What a Binder Needs at the Arginine-Lysine Loop of a Gfo/Idh/MocA-like Oxidoreductase

An arginine directly follows a lysine on one loop of this target, the N-terminal domain-containing protein of a Gfo/Idh/MocA-like oxidoreductase from Gammaproteobacteria. The pair gives that part of the site a strong positive charge. Every structure and every binding outcome below is computed from modeled complexes of the two proteins, not measured.

Target sequence: MKWIFRHRPMWIPITTICSPPFGTLYLGIKMKNILLVGAGNLGRRHLQSLKNSRGATRIFVVEPFDEARALAETAFQQVTTDLPEKAISFHRSLDDVPSGIDIVIDATPATGRLDVLKRVLALGAKDLVLEKVAFNSVSDIDQARALIDQYAARAWVNCPRRLNPFYIQLRSLLANTPISSIEVVGENFGMACNAIHFIDLFSFLAGRHVYDINLGGVQQIVPSKRSNYIEFFGVASGNFASGPEFKIVCNESAAGVNFKIRIVTPIEEYLIDEVAGRAQVTSRDGSARVVDFRQPYQSELTGPLVDAIIQDQQCGLTVFSESMALHRPFIDAAYELYAAKHEENLMRMVPIT

Starting binder sequence: MRIIVKNARGDDIDFGDPLDSFTMDDYEDLRELLHQYLEIRESPDGGSEDGRRRQEAVLEQLRYLLRKKGEMEQFEAVLAILQS

Predicted starting complex, target first:
Amino acid sequence: MKWIFRHRPMWIPITTICSPPFGTLYLGIKMKNILLVGAGNLGRRHLQSLKNSRGATRIFVVEPFDEARALAETAFQQVTTDLPEKAISFHRSLDDVPSGIDIVIDATPATGRLDVLKRVLALGAKDLVLEKVAFNSVSDIDQARALIDQYAARAWVNCPRRLNPFYIQLRSLLANTPISSIEVVGENFGMACNAIHFIDLFSFLAGRHVYDINLGGVQQIVPSKRSNYIEFFGVASGNFASGPEFKIVCNESAAGVNFKIRIVTPIEEYLIDEVAGRAQVTSRDGSARVVDFRQPYQSELTGPLVDAIIQDQQCGLTVFSESMALHRPFIDAAYELYAAKHEENLMRMVPIT
Amino acid sequence: MRIIVKNARGDDIDFGDPLDSFTMDDYEDLRELLHQYLEIRESPDGGSEDGRRRQEAVLEQLRYLLRKKGEMEQFEAVLAILQS
Repeated sequence: MKWIFRHRPMWIPITTICSPPFGTLYLGIKMKNILLVGAGNLGRRHLQSLKNSRGATRIFVVEPFDEARALAETAFQQVTTDLPEKAISFHRSLDDVPSGIDIVIDATPATGRLDVLKRVLALGAKDLVLEKVAFNSVSDIDQARALIDQYAARAWVNCPRRLNPFYIQLRSLLANTPISSIEVVGENFGMACNAIHFIDLFSFLAGRHVYDINLGGVQQIVPSKRSNYIEFFGVASGNFASGPEFKIVCNESAAGVNFKIRIVTPIEEYLIDEVAGRAQVTSRDGSARVVDFRQPYQSELTGPLVDAIIQDQQCGLTVFSESMALHRPFIDAAYELYAAKHEENLMRMVPIT
Repeated sequence: MRIIVKNARGDDIDFGDPLDSFTMDDYEDLRELLHQYLEIRESPDGGSEDGRRRQEAVLEQLRYLLRKKGEMEQFEAVLAILQS
């Protein structure tokens, strides 16, 4: 056993001499079974990140489409690592996955996620990372809550701006200053599919999660660029219970996709351009400064998230209960907007993802 | 919005405008894949056989993304920039 060549005793293996008290170091390394459900493009970014998770992990991937599943294998293989090779297997269906799954990353669409949740909890999963939009009906939100409670599981929703060092630092800076308003304003960025990301960010920065929202300012409902889904243009206006108010403004134009985030406080205004990786900060006296930042890629985030879950049984993503409190007012308002032109349905499902 | 990706040294590489068919998720996917390609190419091993294989693996994913969007002309334009 050659681990004396390693400076990091977080992985193992080799030859054996005198066992210390059986498994002293080995008892600190317990294999965790990680399941990725869905290996579309985002799922493959999660998978790439898992190659460099520091814990002892085995990886299961479920992807029904042959080409996407083959791409997942090559995406994983192309990642470099200083860790021992991880066991990994690829499956067409959840039916092919053994029980004893510890952690699940669900990278499937909102439609159908409740069924995925039922199935992975039955495989033994106690820790779940769900993509957003997590659920597109209030009925599914309620059922998912009940299932997670029934299995005593923990879940988080992947709104990764909460993991961005820029926004983490900004939250800390704003902790002692009331926020007057927050808005995102732009064109063609997809209000319906991105509202949850922005509401989650606004909640994070303000330290508030109880809000109401009014979609009366939505002027158009159009087919989404994703088949069988819808999108919104106009204004979504919201209010956290103790402030601030916020807006999501998405205009239709020939100018293509763009947006900026504006945060106003009594002492400063932040104008954040995520694509440029730059925020302009203007003080009340008119002086200005620029802060450069970078958004982490998903392939940089998932491994560390899984390590935090293994080590601490928590991570920096939005806890499920808080995320559902953020989903519910928006999903309900979006459904009411949708149902004004369509037959009501028992699930109160709005076709957004 | 221009498709601009920083390489490992912080230089901006401009890949032009996204097509109208792109969602914000498609834009983020494309940017991450382009970043991976540039990072591999500019690594010490980028010119090696292994480095070229890893670059080709990323190109396969770019091709799949853009074929799924029906935008193979965008893929050829991206390739032209990467090869220049």

The pair is Lys225 and Arg226 of the target. Nearby lie the greasy Phe189, Val257 and Phe259; farther off, target helices present Arg44, Arg45, Glu67 and Gln78. The binder is an 84-residue miniprotein that meets the target with a short strand, a loop and two helices. The starting design is the first incumbent, and each mutant is compared with the incumbent of its moment.

1. What happens when Glu32, on the binder's first helix, becomes methionine (Glu32Met)?
Prediction: The mutant is predicted to bind more weakly, so the starting design remains the incumbent. Glu32 hydrogen-bonds to target Ser299, through both its side chain and its backbone, and lies against Arg45 and Tyr297. Met32 keeps the two neighbors and adds Gln298, but loses the bonds to Ser299. A likely reason is that a nonpolar side chain cannot replace a charged one that was hydrogen bonding.

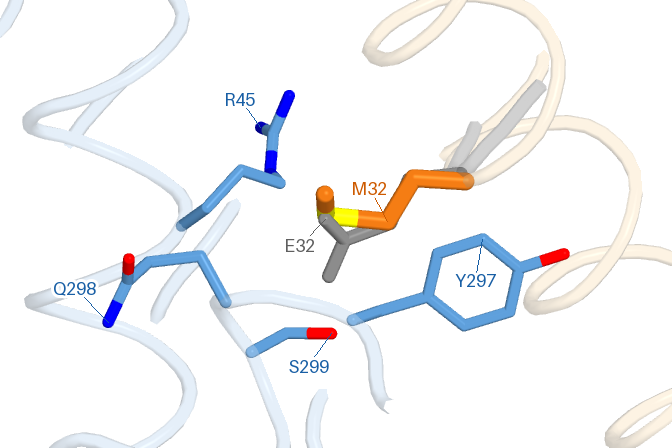
Close-up of Glu32Met, with the old side chain gray, the new one orange and target residues Arg45, Tyr297, Gln298 and Ser299 blue. Only one of the repeated predictions is pictured each time, with dashes for its possible hydrogen bonds; only those that persist from model to model count as bonds in the text.

2. What does Asp20Pro do in the loop before the first helix?
Prediction: This swap is predicted to improve binding, and the mutant becomes the incumbent. Residue 20 hydrogen-bonds to target Lys225 through its own backbone, and it still does so as proline. Nearby, binder Pro18 now touches target Gly256. These contacts alone hardly explain the gain, though they suggest that the aspartate side chain was not essential here.

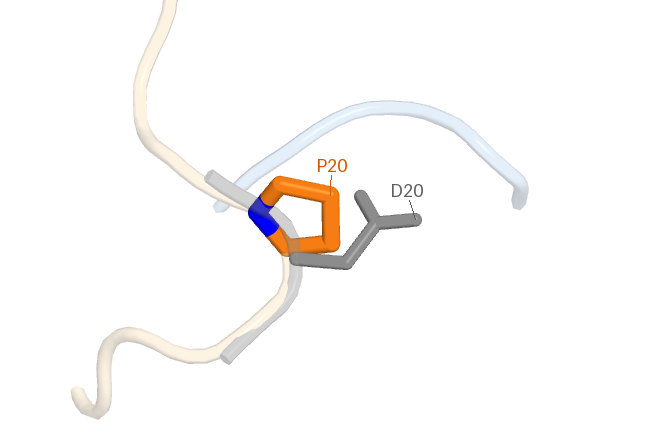
Close-up of Asp20Pro, with no target residue near enough to be drawn.

3. What if four helix residues change together: Asp25Phe, Leu33Glu, Arg54Lys and Arg67Ala?
Prediction: The mutant ranks lower, and the Asp20Pro design stays the incumbent. Phe25 leaves the neighborhood of target Lys132 and Asn194 for Asn41 and Leu42. Glu33 gains a salt bridge with target Arg45, while Ala67 gives up the one Arg67 made with Glu67. Lys54 still rests on Gln78 but no longer on Thr80. With gains and losses mixed, the model does not show which swap does the harm.

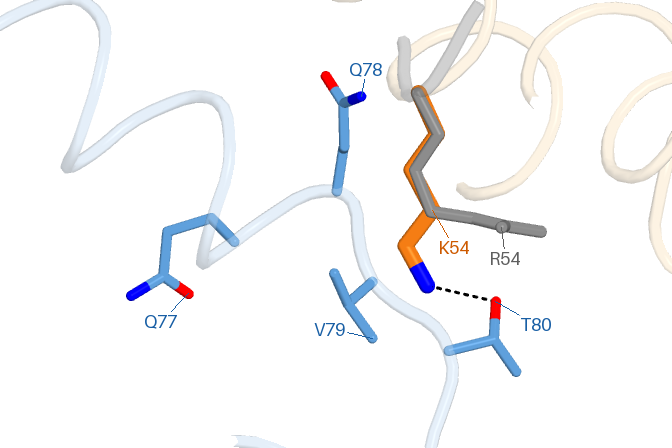
Close-up of Arg54Lys, with target residues Gln77, Gln78, Val79 and Thr80.

4. Does the second helix need its glutamate at position 60, or will alanine do (Glu60Ala)?
Prediction: Binding is predicted to be about the same, and the incumbent is kept. Glu60 lies against target Leu71, and the smaller Ala60 only grazes it. Binder Met1 also loses its contact with Val257. The likely reading is that the Glu60 side chain contributes little.

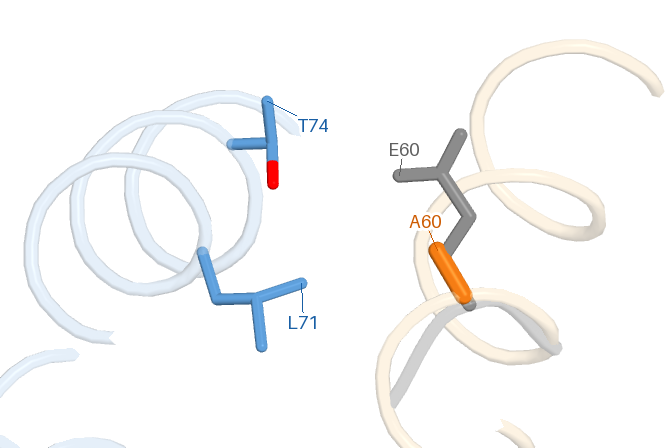
Close-up of Glu60Ala, with target residues Leu71 and Thr74.

5. Can one basic residue stand in for another on the first helix, as in Arg31Lys?
Prediction: The calculation sees no real difference, so the incumbent stands. Both side chains sit loosely near target Val275 and Tyr297. Positive charge is preserved, which probably explains why so little changes. The contact between binder Pro18 and Gly256 disappears without a visible penalty.

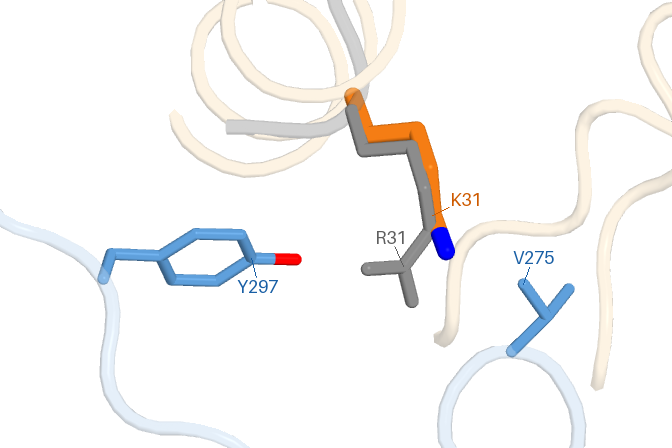
Close-up of Arg31Lys, with target residues Val275 and Tyr297.

6. What does a large aromatic do in the loop at position 18 (Pro18Phe)?
Prediction: The mutant is as likely to bind as the incumbent, by the model, and is not carried forward. Pro18 touches target Gly256, whereas Phe18 finds no lasting partner. Binder Met1 also lets go of Asn258. Size alone seems to bring no benefit when the new ring has nothing to rest on.

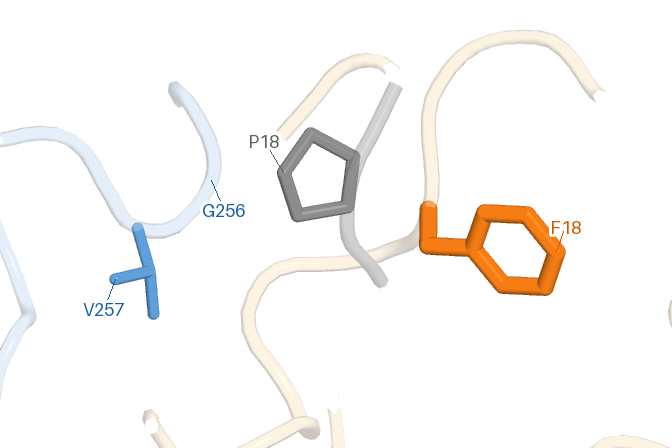
Close-up of Pro18Phe, with target residues Gly256 and Val257.

7. Would a bulkier nonpolar residue help the second helix at Ala57Leu?
Prediction: Binding is predicted to be roughly unchanged, and the incumbent remains. Ala57 meets only target Gln78; Leu57 spreads over Thr74, Gln77 and Gln78. Yet three hydrogen bonds vanish: binder Gln36 to Gln78, Gln61 to Arg44, and Glu32 to the backbone of Gln298. The added nonpolar contact may simply be offset by the lost polar ones.

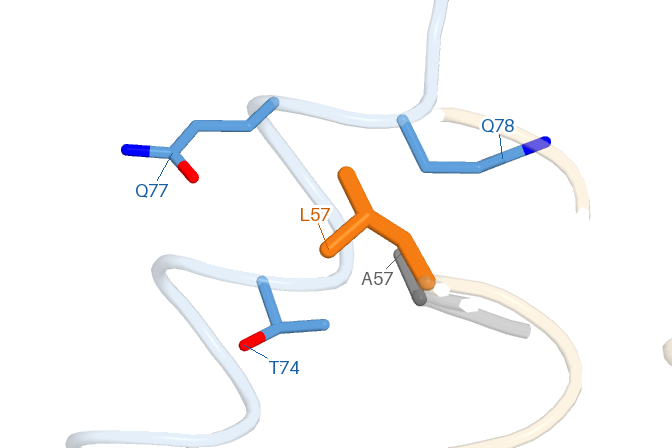
Close-up of Ala57Leu, with target residues Thr74, Gln77 and Gln78.

8. What if Thr23Leu in the loop is joined by Glu28Leu, Val58Ile and Lys69Arg on the helices?
Prediction: The combination is disfavored by the calculation, and the incumbent holds. Thr23 rests on target Lys225, but Leu23 has only a light contact there and with Ser224. Leu28 loses even the faint touch Glu28 had with Gln295. Ile58 gains Gln78, while Arg69 places a positive charge near Arg226. That repulsion could contribute, but the four swaps are not separated.

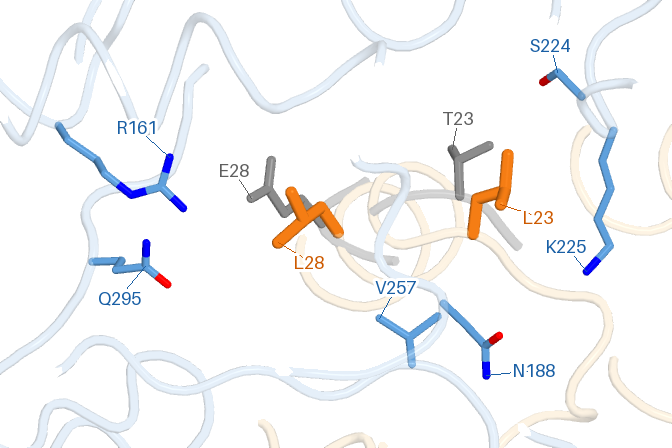
Close-up of Thr23Leu and Glu28Leu, with target residues Arg161, Asn188, Ser224, Lys225, Val257 and Gln295.

9. Does it matter if the acid at position 60 is one carbon shorter (Glu60Asp)?
Prediction: Hardly at all; the mutant ranks level with the incumbent, which is retained. Asp60 reaches target Leu71 only weakly, where Glu60 lay against it. Binder Gln61 also loses Ala75. As with alanine here, a smaller side chain gives up contact without a predicted cost.

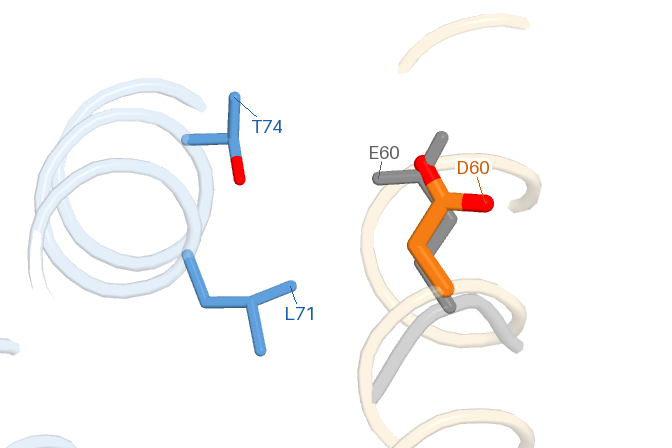
Close-up of Glu60Asp, with target residues Leu71 and Thr74.

10. How does the binder respond to Arg2Val, Pro20Tyr, Thr23Leu and Ile40His together?
Prediction: This mutant is predicted to bind far more weakly, and the incumbent is unchanged. The binder shifts on the target. Tyr20 lies against Ala255 but loses the backbone hydrogen bond to Lys225, and Leu23 swaps its contact with Lys225 for faint touches nearby. Binder Met24 loses Val257. Val2 and His40 make only light contacts. The shift fits the large drop, but its cause cannot be pinned on one swap.

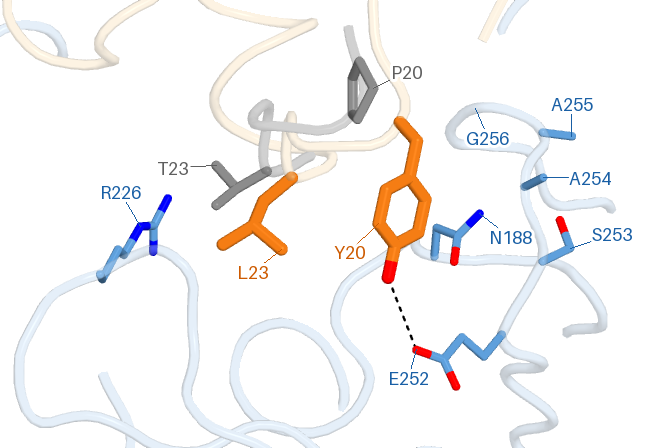
Close-up of Thr23Leu and Pro20Tyr, with target residues Asn188, Arg226, Glu252, Ser253, Ala254, Ala255 and Gly256.

11. What follows from Ser21Pro, Glu28Gln, Arg31Tyr and Glu60Lys?
Prediction: The mutant is much less likely to bind, by the model, so the incumbent stays. Pro21 settles more firmly on target Lys225, and binder Gln61 gains a hydrogen bond to Gln78. Gln28 and Tyr31 remain as loosely placed as the residues they replace, and Lys60 has only light contact with Leu71 and Thr74. The contacts do not explain so large a loss.

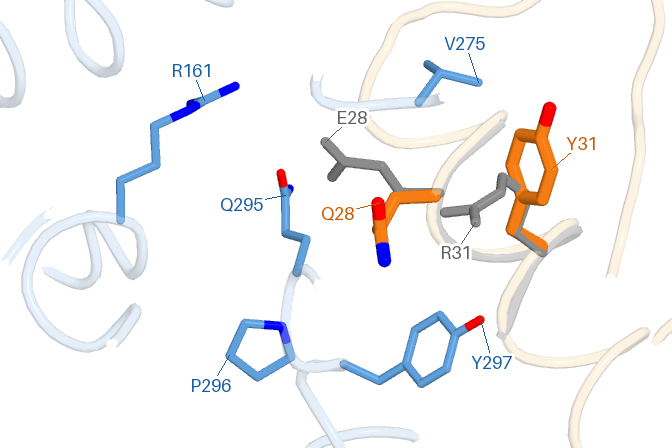
Close-up of Arg31Tyr and Glu28Gln, with target residues Arg161, Val275, Gln295, Pro296 and Tyr297.

12. What if the loop takes Pro20Phe while the helices take Asp25Asn, Glu60Ser and Leu65Val?
Prediction: Binding is predicted to be about equal, and the incumbent is kept. Phe20 retains the backbone hydrogen bond to Lys225 and covers Ala254, Ala255 and Gly256. Against that, binder Met1, Pro18 and Gln61 each lose a contact. Asn25, Ser60 and Val65 touch the target only lightly. The new aromatic contact may be balanced by losses elsewhere.

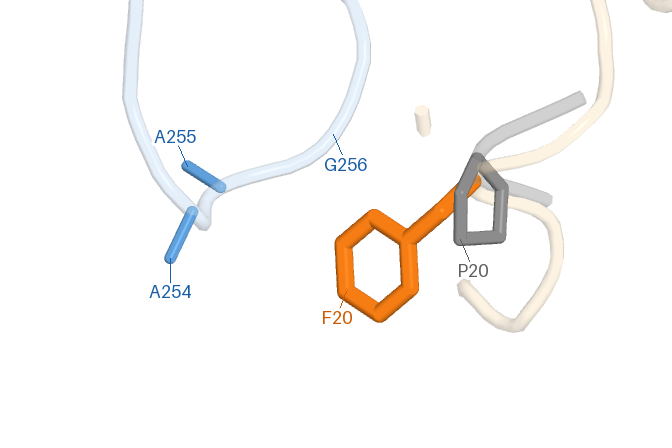
Close-up of Pro20Phe, with target residues Ala254, Ala255 and Gly256.

13. What do Asp17Leu, Thr23Asp, Glu28Phe and Glu60Ala do as a set?
Prediction: The set is favored by the calculation and becomes the incumbent. Asp23 forms a salt bridge with target Arg226 and meets Phe189, where Thr23 rested on Lys225. Phe28 lies against Phe259 and Gln295, which Glu28 scarcely reached. Leu17 touches nothing, and Ala60 made no difference alone. Opposite charges at 23 and aromatic contact at 28 are therefore the likelier sources, though neither is tested separately.

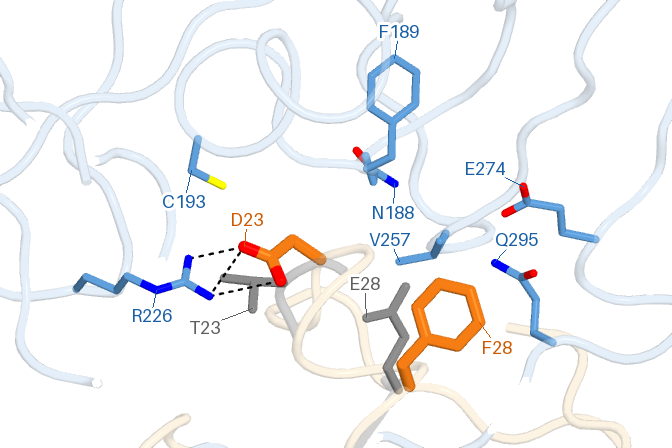
Close-up of Thr23Asp and Glu28Phe, with target residues Asn188, Phe189, Cys193, Arg226, Val257, Glu274 and Gln295.

14. Can the second helix give up its arginine in Arg67Tyr?
Prediction: The mutant ranks about even with the incumbent, which is not replaced. Arg67 forms a salt bridge with target Glu67; Tyr67 has no stable contact. Binder Gln61 gains Ala75, which may compensate in part. This salt bridge seems to add little to predicted binding.

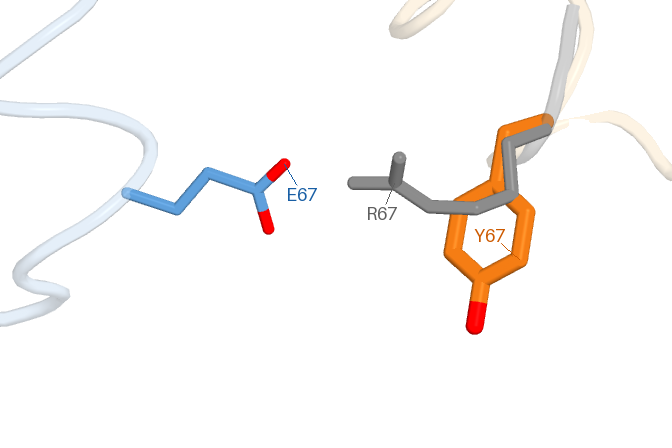
Close-up of Arg67Tyr, with target residue Glu67.

The overall best is the mutant from question 13. It carries Asp17Leu, Asp20Pro, Thr23Asp, Glu28Phe and Glu60Ala relative to the start, and is predicted to bind more tightly.

Final binder sequence: MRIIVKNARGDDIDFGLPLPSFDMDDYFDLRELLHQYLEIRESPDGGSEDGRRRQEAVLAQLRYLLRKKGEMEQFEAVLAILQS

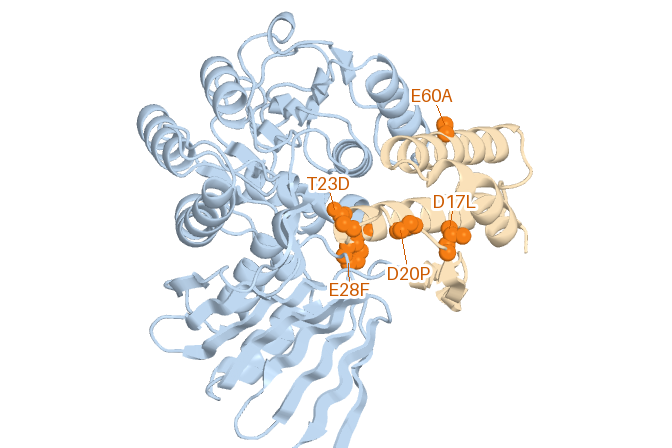
The whole final complex, with the target pale blue, the binder pale orange and the side chains that differ from the start as orange spheres.

What does this target want from a binder? The predictions favor an acid at position 23, facing Arg226, and an aromatic at 28, beside Phe259 and Gln295, though these arrived together. Leucine at 23 appears only in two losing sets, and leucine or glutamine at 28 in one each. At 32, the predictions favor keeping glutamate for Ser299 over methionine. At 20, proline helps by itself; phenylalanine is neutral and tyrosine sits in a much weaker set, so bulk there earns no clear reward.

Other positions look forgiving. Position 60 accepts alanine or aspartate, but lysine occurs in a losing set. Position 31 accepts lysine, while tyrosine there is likewise part of a losing set. The salt bridge from Arg67 looks dispensable, and extra bulk at 18 or 57 brings no predicted gain. Met24, which nestles among Phe189, His197, Phe198 and Phe259 in the final model, and Gln36 and Gln61, which hydrogen-bond to the target, were never changed; keeping them is prudent, but their importance is untested.